Client: The target is a GAF domain-containing protein from an unclassified Psychrosphaera: MHEFLNDIVALRMKLGFETAIISKVLDRNYYIEVCQSDHISINKGDIFNLEDTYCQKVISAKQIVTYNSVEKNQHRTLHPAYKLVQLLSYIGCPIYKDGVIWGTLNFSSTAYRHKPLVLEEIEYVTNLAEKISLYLDT

The starting nanobody, numbered sequentially like the target, is: QVQLQESGGGLVQPGGSLRLSCAASGDYDSIKILGWYRQSPGKQRELVATIFSRGATIHVYSVKGRFTISRENAKNAWYLQMNSLKPEDTGVYYCHAIDDDYDESWGQGTQVTVSS

Consultant: Every structure and binding effect discussed here is computed, not measured.

Client: Would a nanobody with lysine 32 to aspartate, isoleucine 33 to serine, arginine 54 to lysine and alanine 56 to isoleucine outcompete the starting design?

Consultant: No, it is predicted to lose. In CDR1, Lys32 forms salt bridges with target Glu51 and Asp52, whereas Asp32 puts like charges together. Ser33 only grazes target Leu84, which Ile33 packs against. In CDR2, Lys54 and Ile56 give up contact with target Ile47 and Asp46, respectively. Repulsion is a plausible cause, though not isolated.

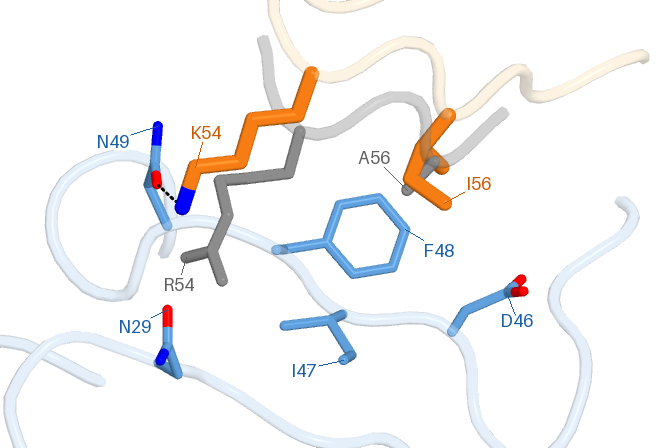
Arginine 54 to lysine and alanine 56 to isoleucine near target Asn29, Ile47, Phe48 and Asn49, with old side chains gray, new ones orange and the target blue. In every panel, a dashed line is a polar contact in that particular model; the text goes by what most predictions agree on, which may be fewer bonds.

Client: Would histidine 59 to glutamate bind better or worse than the parent, still the starting design?

Consultant: Neither; it is predicted to bind about the same. This CDR2 residue hydrogen-bonds to target Ser41 backbone to backbone, which glutamate does equally well.

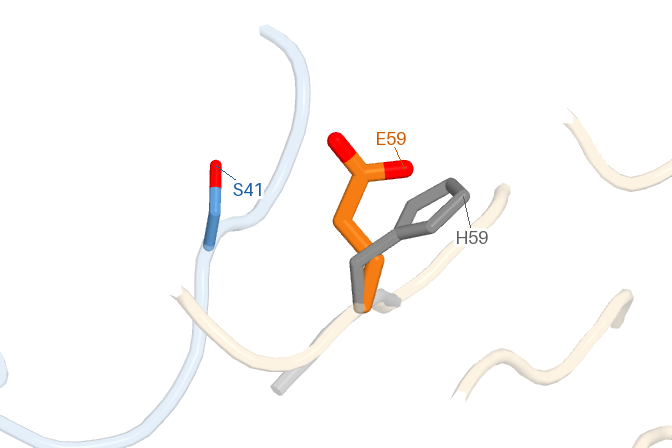
Histidine 59 to glutamate beside target Ser41.

Client: How would you describe the impact of histidine 59 to leucine?

Consultant: Negligible, by prediction. The same backbone bond survives with a hydrophobic side chain, suggesting that side-chain chemistry matters little here. The parent keeps histidine.

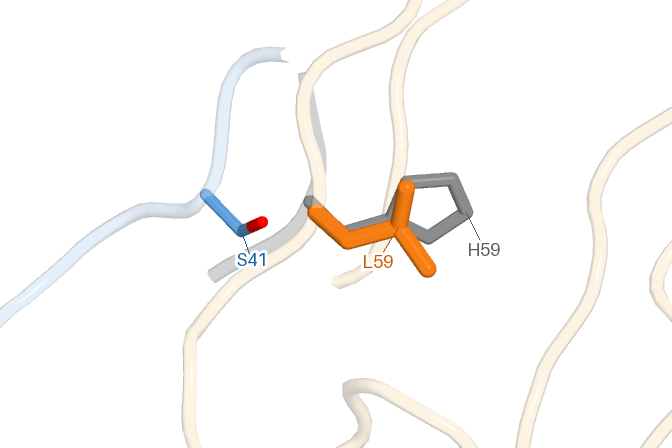
Histidine 59 to leucine beside target Ser41.

Client: What happens to affinity with serine 53 to threonine, isoleucine 58 to asparagine, tyrosine 102 to phenylalanine and glutamate 104 to aspartate?

Consultant: Predicted affinity falls sharply, and no reliable complex emerges. The parent's Ile58, in CDR2, nestles against target Ile40, Ile42, Phe48 and Val85, a hydrophobic patch that should suit asparagine poorly. Phe102 also lacks the hydroxyl available for bonding to target Asp52. The blame cannot be apportioned.

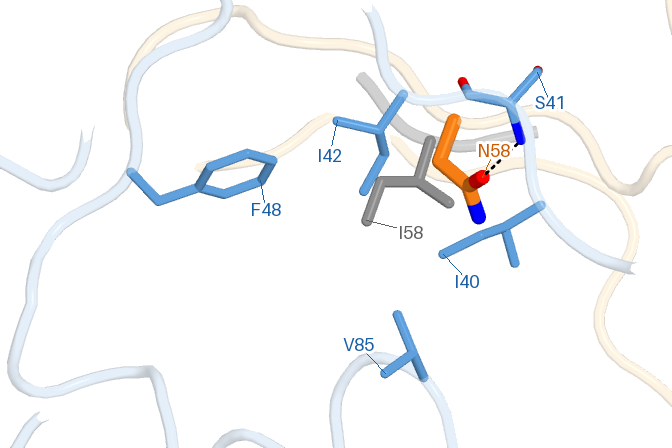
Isoleucine 58 to asparagine near target Ile40, Ile42, Phe48 and Val85.

Client: Would isoleucine 98 to leucine with tyrosine 102 to aspartate outcompete the parent?

Consultant: Yes, it is predicted to, and this CDR3 pair enters the parent. Leu98 keeps target Leu84 but releases Lys83. Asp102 keeps a backbone hydrogen bond to target Lys83, yet replaces a hydrogen bond to Asp52 with a nearby like charge. The binder's Lys32 also loses target Glu51. These contacts do not explain the gain.

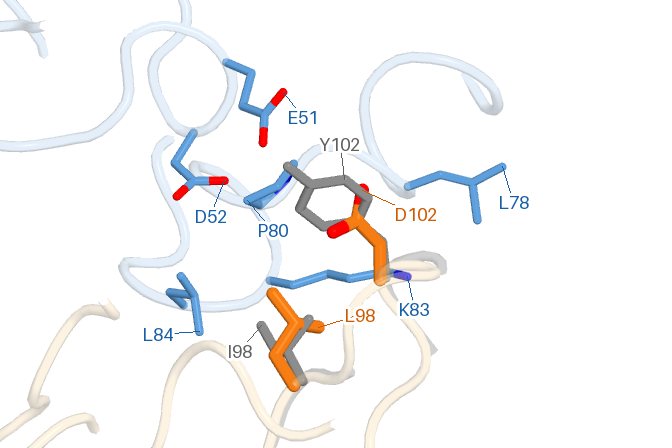
Isoleucine 98 to leucine and tyrosine 102 to aspartate near target Asp52, Pro80, Lys83 and Leu84.

Client: Would phenylalanine 52 to isoleucine with arginine 54 to glutamine bind better or worse?

Consultant: Worse than the parent, in the prediction. The ring of Phe52, in CDR2, spans target Phe48 and Leu84, while isoleucine reaches only Phe48. Shorter Gln54 still bonds to target Asn49 but misses Asn29. Lost reach may matter at either position.

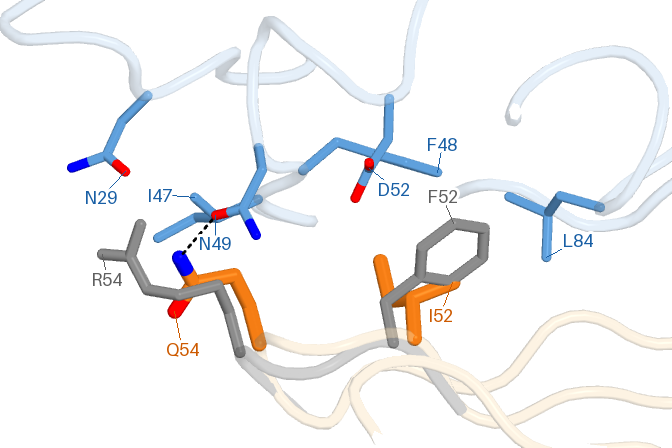
Phenylalanine 52 to isoleucine and arginine 54 to glutamine near target Asn29, Phe48, Asn49 and Leu84.

Client: What is the impact of lysine 32 to arginine, arginine 54 to leucine, leucine 98 to isoleucine and aspartate 102 to phenylalanine?

Consultant: Negative, the modelling suggests. Arg32 pairs with both target Glu51 and Asp52, Ile98 regains target Lys83, and Phe102 rests on target Pro80. However, Leu54 can only pack, forfeiting arginine's hydrogen bonds to target Asn29 and Asn49. That loss, or undoing the CDR3 pair, may outweigh the additions.

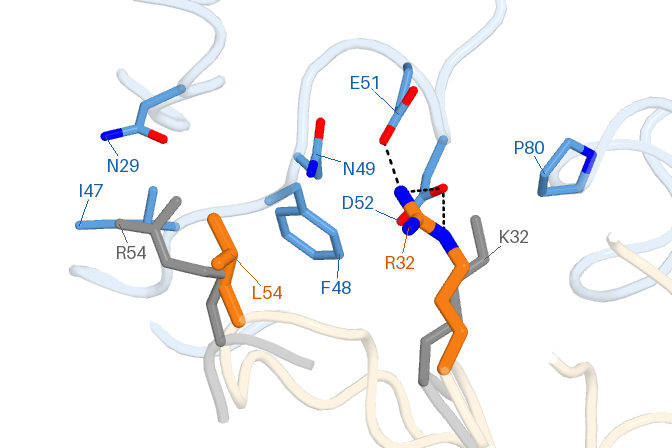
Arginine 54 to leucine and lysine 32 to arginine near target Asn29, Asn49, Glu51 and Asp52.

Client: What happens to affinity with phenylalanine 52 to tyrosine?

Consultant: Predicted affinity rises, and Tyr52 joins the parent. The ring still spans target Phe48 and Leu84. The added hydroxyl shows no new hydrogen bond, so the contacts leave the improvement unexplained.

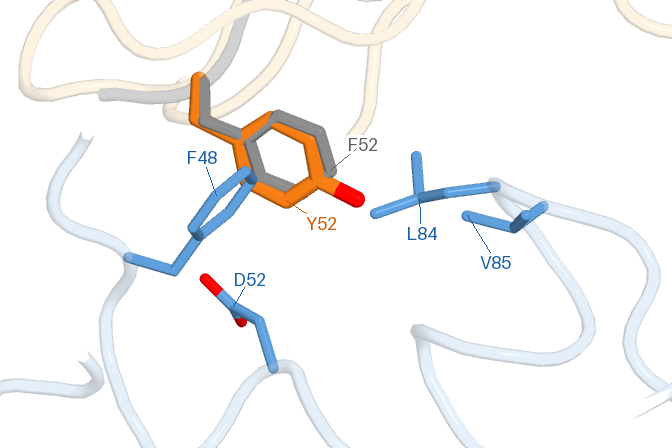
Phenylalanine 52 to tyrosine near target Phe48 and Leu84.

Client: Would lysine 32 to leucine, leucine 98 to phenylalanine, aspartate 102 to asparagine and glutamate 104 to glycine outcompete this parent?

Consultant: No, it is expected to lose badly. Uncharged Leu32 abandons the salt bridge to target Asp52, and Gly104 hardly reaches target Lys83, which glutamate lies against. Phe98 adds contact with that lysine and Asn102 removes a like charge, but these apparently cannot compensate.

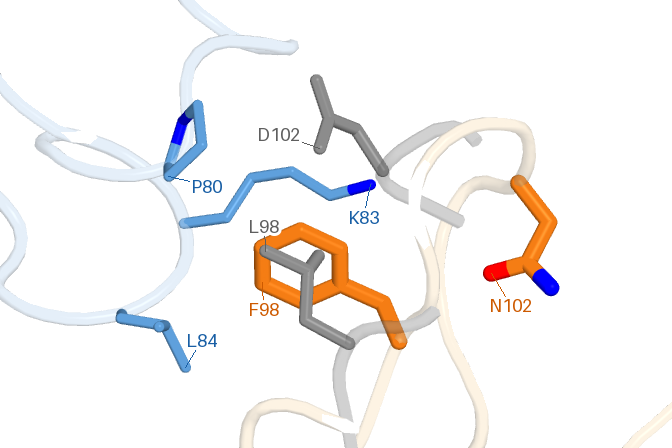
Leucine 98 to phenylalanine and aspartate 102 to asparagine near target Pro80, Lys83 and Leu84.

Client: Would arginine 54 to serine, isoleucine 58 to tyrosine, aspartate 102 to valine and glutamate 104 to threonine bind better or worse?

Consultant: Far worse, by prediction, with no dependable binding pose. Serine is probably too short for arginine's bonds to target Asn29 and Asn49, and tyrosine may crowd the hydrophobic patch. Two negative charges near target Lys83 also disappear, so several causes are possible.

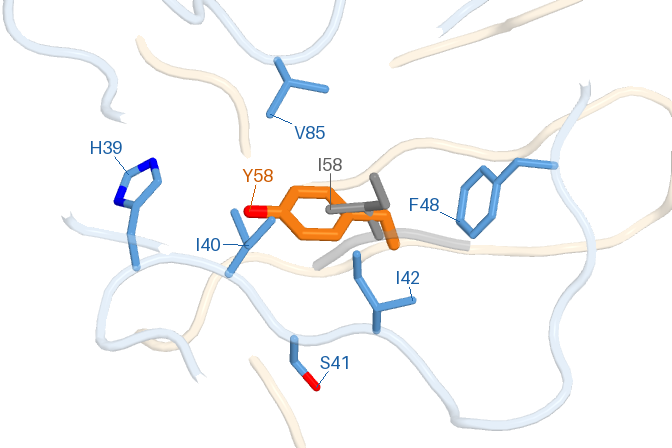
Isoleucine 58 to tyrosine, laid onto the parent's pose, near target Ile40, Ile42 and Phe48.

Client: How would you describe the impact of threonine 57 to aspartate?

Consultant: Strongly negative in the model, which cannot place the nanobody with confidence. Thr57, in CDR2, bonds through its backbone to target Asp46. Aspartate could offer that backbone too, but its charge may be repelled by the acidic neighbor.

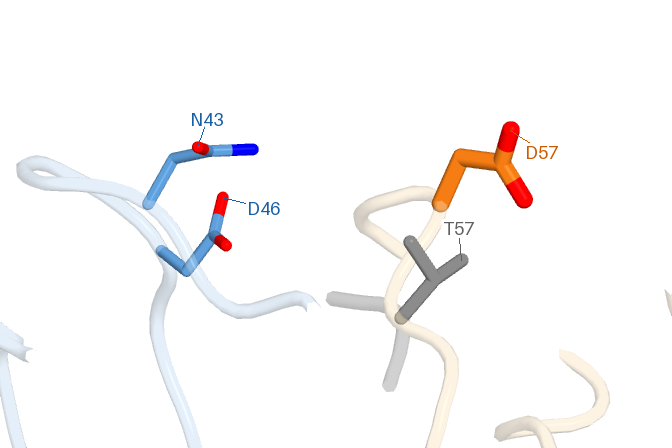
Threonine 57 to aspartate near target Asn43 and Asp46.

Client: What happens to affinity with lysine 32 to isoleucine and isoleucine 33 to arginine?

Consultant: Predicted affinity plunges, and the pose becomes uncertain. Ile32 cannot form the salt bridge to target Asp52, while Arg33 brings a long, charged side chain where isoleucine packs against target Leu84. Moving the charge one position along apparently does not replace it.

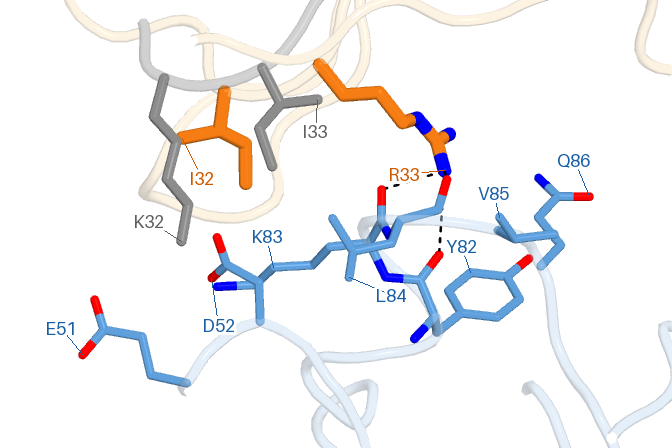
Lysine 32 to isoleucine and isoleucine 33 to arginine near target Glu51, Asp52 and Leu84.

Client: Would isoleucine 58 to serine with glutamate 104 to arginine outcompete the parent?

Consultant: No, it is predicted to fall far behind, without a trustworthy pose. Small, polar serine would leave target Ile40, Ile42 and Phe48 poorly covered, and Arg104 would put a positive charge beside target Lys83. Either could be responsible.

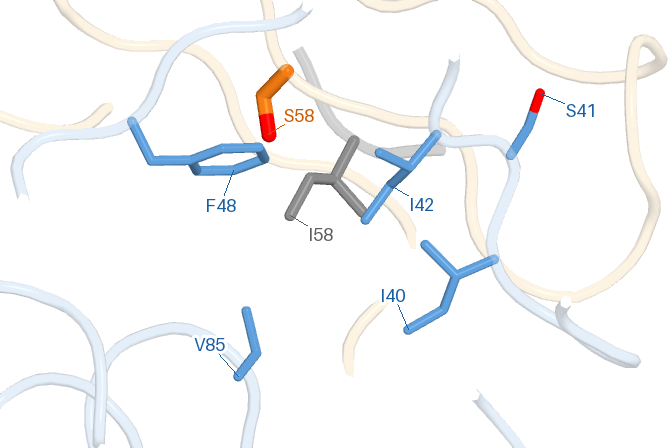
Isoleucine 58 to serine near target Ile40, Ile42 and Phe48.

Client: Would isoleucine 58 to phenylalanine bind better or worse?

Consultant: Worse than the parent, as computed. The ring keeps isoleucine's partners and adds target Leu84 and Val85, but the nanobody shifts. Its framework residues Tyr37 and Arg45 lose hydrogen bonds to target Leu84 and Gln86, respectively. The patch seems to need the right size as well as hydrophobicity.

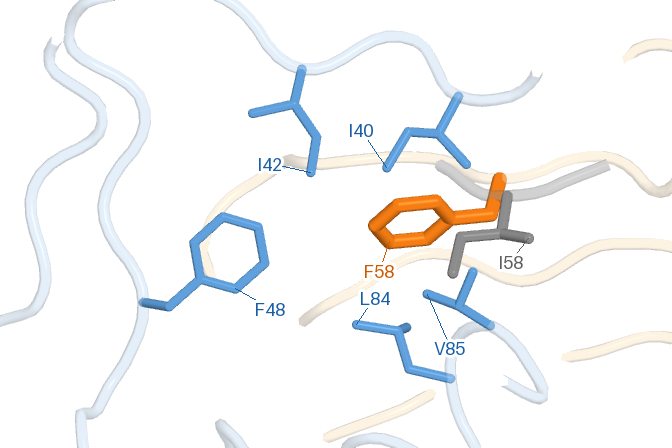
Isoleucine 58 to phenylalanine, with the old binder laid onto the new pose, near target Ile40, Ile42, Phe48, Leu84 and Val85.

Client: What is the impact of lysine 32 to arginine, leucine 34 to glutamine, serine 53 to threonine and alanine 56 to serine?

Consultant: Positive, according to the prediction, and all four enter the parent. Ser56 keeps alanine's packing against target Asp46 and Phe48 and adds a hydrogen bond to the backbone of Ile47. Arg32 preserves the salt bridge to target Asp52, position 34 still makes no lasting contact, and Thr53 loses serine's bond to target Asn49. The new Ser56 bond is an appealing explanation, but it is not isolated.

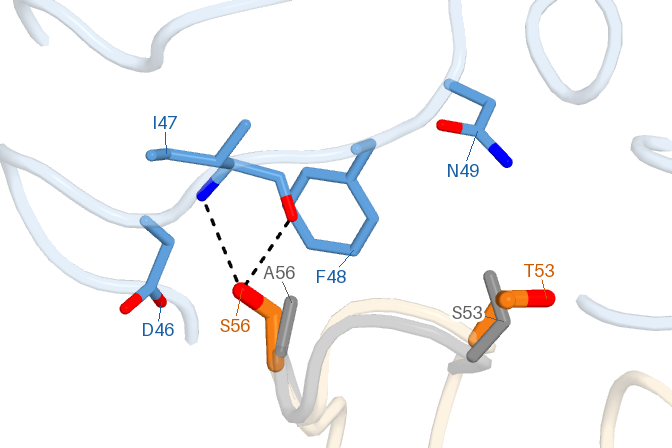
Alanine 56 to serine and serine 53 to threonine near target Asp46, Ile47, Phe48 and Asn49.

Client: What happens to affinity with tyrosine 52 to isoleucine?

Consultant: Predicted affinity drops steeply. Isoleucine again touches target Phe48 but not Leu84, and the binder's Ser56 loses its hold on target Ile47 and Phe48. This single substitution suggests that the large ring both links two target surfaces and supports its own loop.

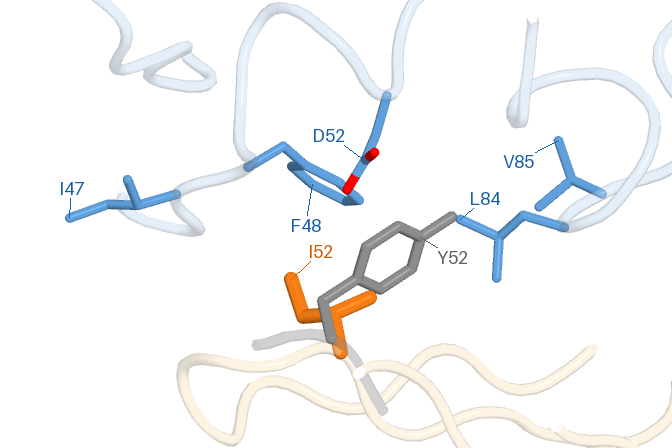
Tyrosine 52 to isoleucine near target Ile47, Phe48 and Leu84.

Client: Would tyrosine 52 to histidine, arginine 54 to leucine, serine 56 to alanine and leucine 98 to isoleucine outcompete the parent?

Consultant: No, it is predicted to lose. The smaller His52 ring misses target Leu84, Leu54 cannot bond to target Asn29, and Ala56 drops the bond to target Ile47. Ile98 trades target Pro80 for Lys83. The losses plausibly add up.

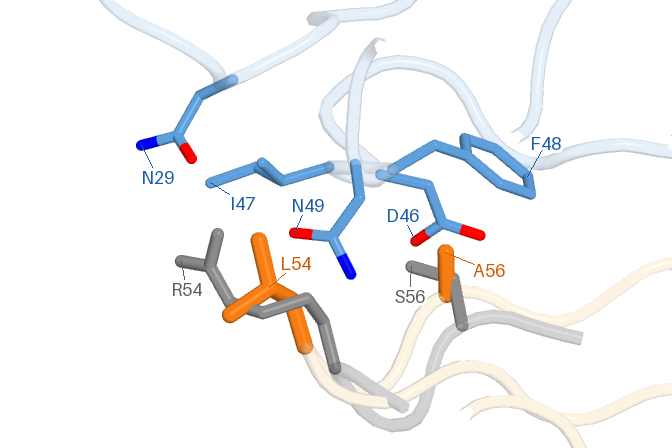
Arginine 54 to leucine and serine 56 to alanine near target Asn29, Ile47 and Phe48.

Client: Which design is best overall?

Consultant: The one carrying Arg32, Gln34, Tyr52, Thr53, Ser56, Leu98 and Asp102. It is predicted to bind far better than the starting nanobody, with a confidently modelled interface: QVQLQESGGGLVQPGGSLRLSCAASGDYDSIRIQGWYRQSPGKQRELVATIYTRGSTIHVYSVKGRFTISRENAKNAWYLQMNSLKPEDTGVYYCHALDDDDDESWGQGTQVTVSS

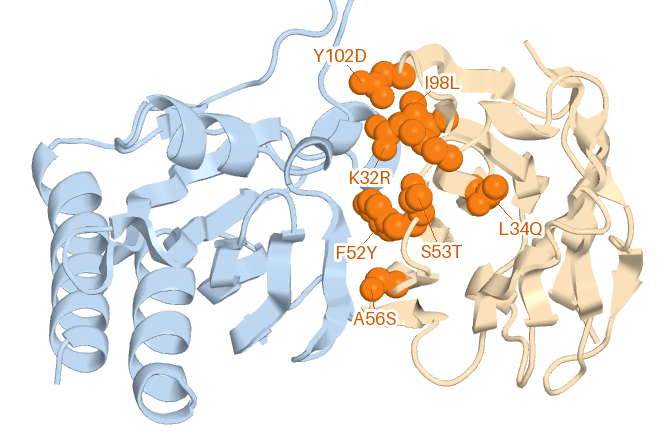
The final complex, with the target pale blue, the binder pale orange and side chains that differ from the start as orange spheres.

Client: What does this target want from a binder?

Consultant: The predictions favor a well-fitted hydrophobic center: tyrosine at binder position 52 spanning target Phe48 and Leu84, isoleucine at 58 against target Ile40, Ile42 and Phe48, and Ile33 and Leu98 on target Leu84. Framework residues 37, 45, 47 and 61 add hydrogen bonds involving backbone atoms, as does the tolerant position 59.

Around that center, on evidence from combined substitutions, they favor a positive charge at 32 facing target Asp52, arginine at 54 reaching target Asn29, serine at 56 bonding to target Ile47, and acidic residues at 102 and 104 near target Lys83.

They argue against isoleucine at 52, aspartate at 57 and phenylalanine at 58, each unfavorable alone. Polar residues at 58 and removing the positive charge at 32 also look risky, though both appear only alongside other changes.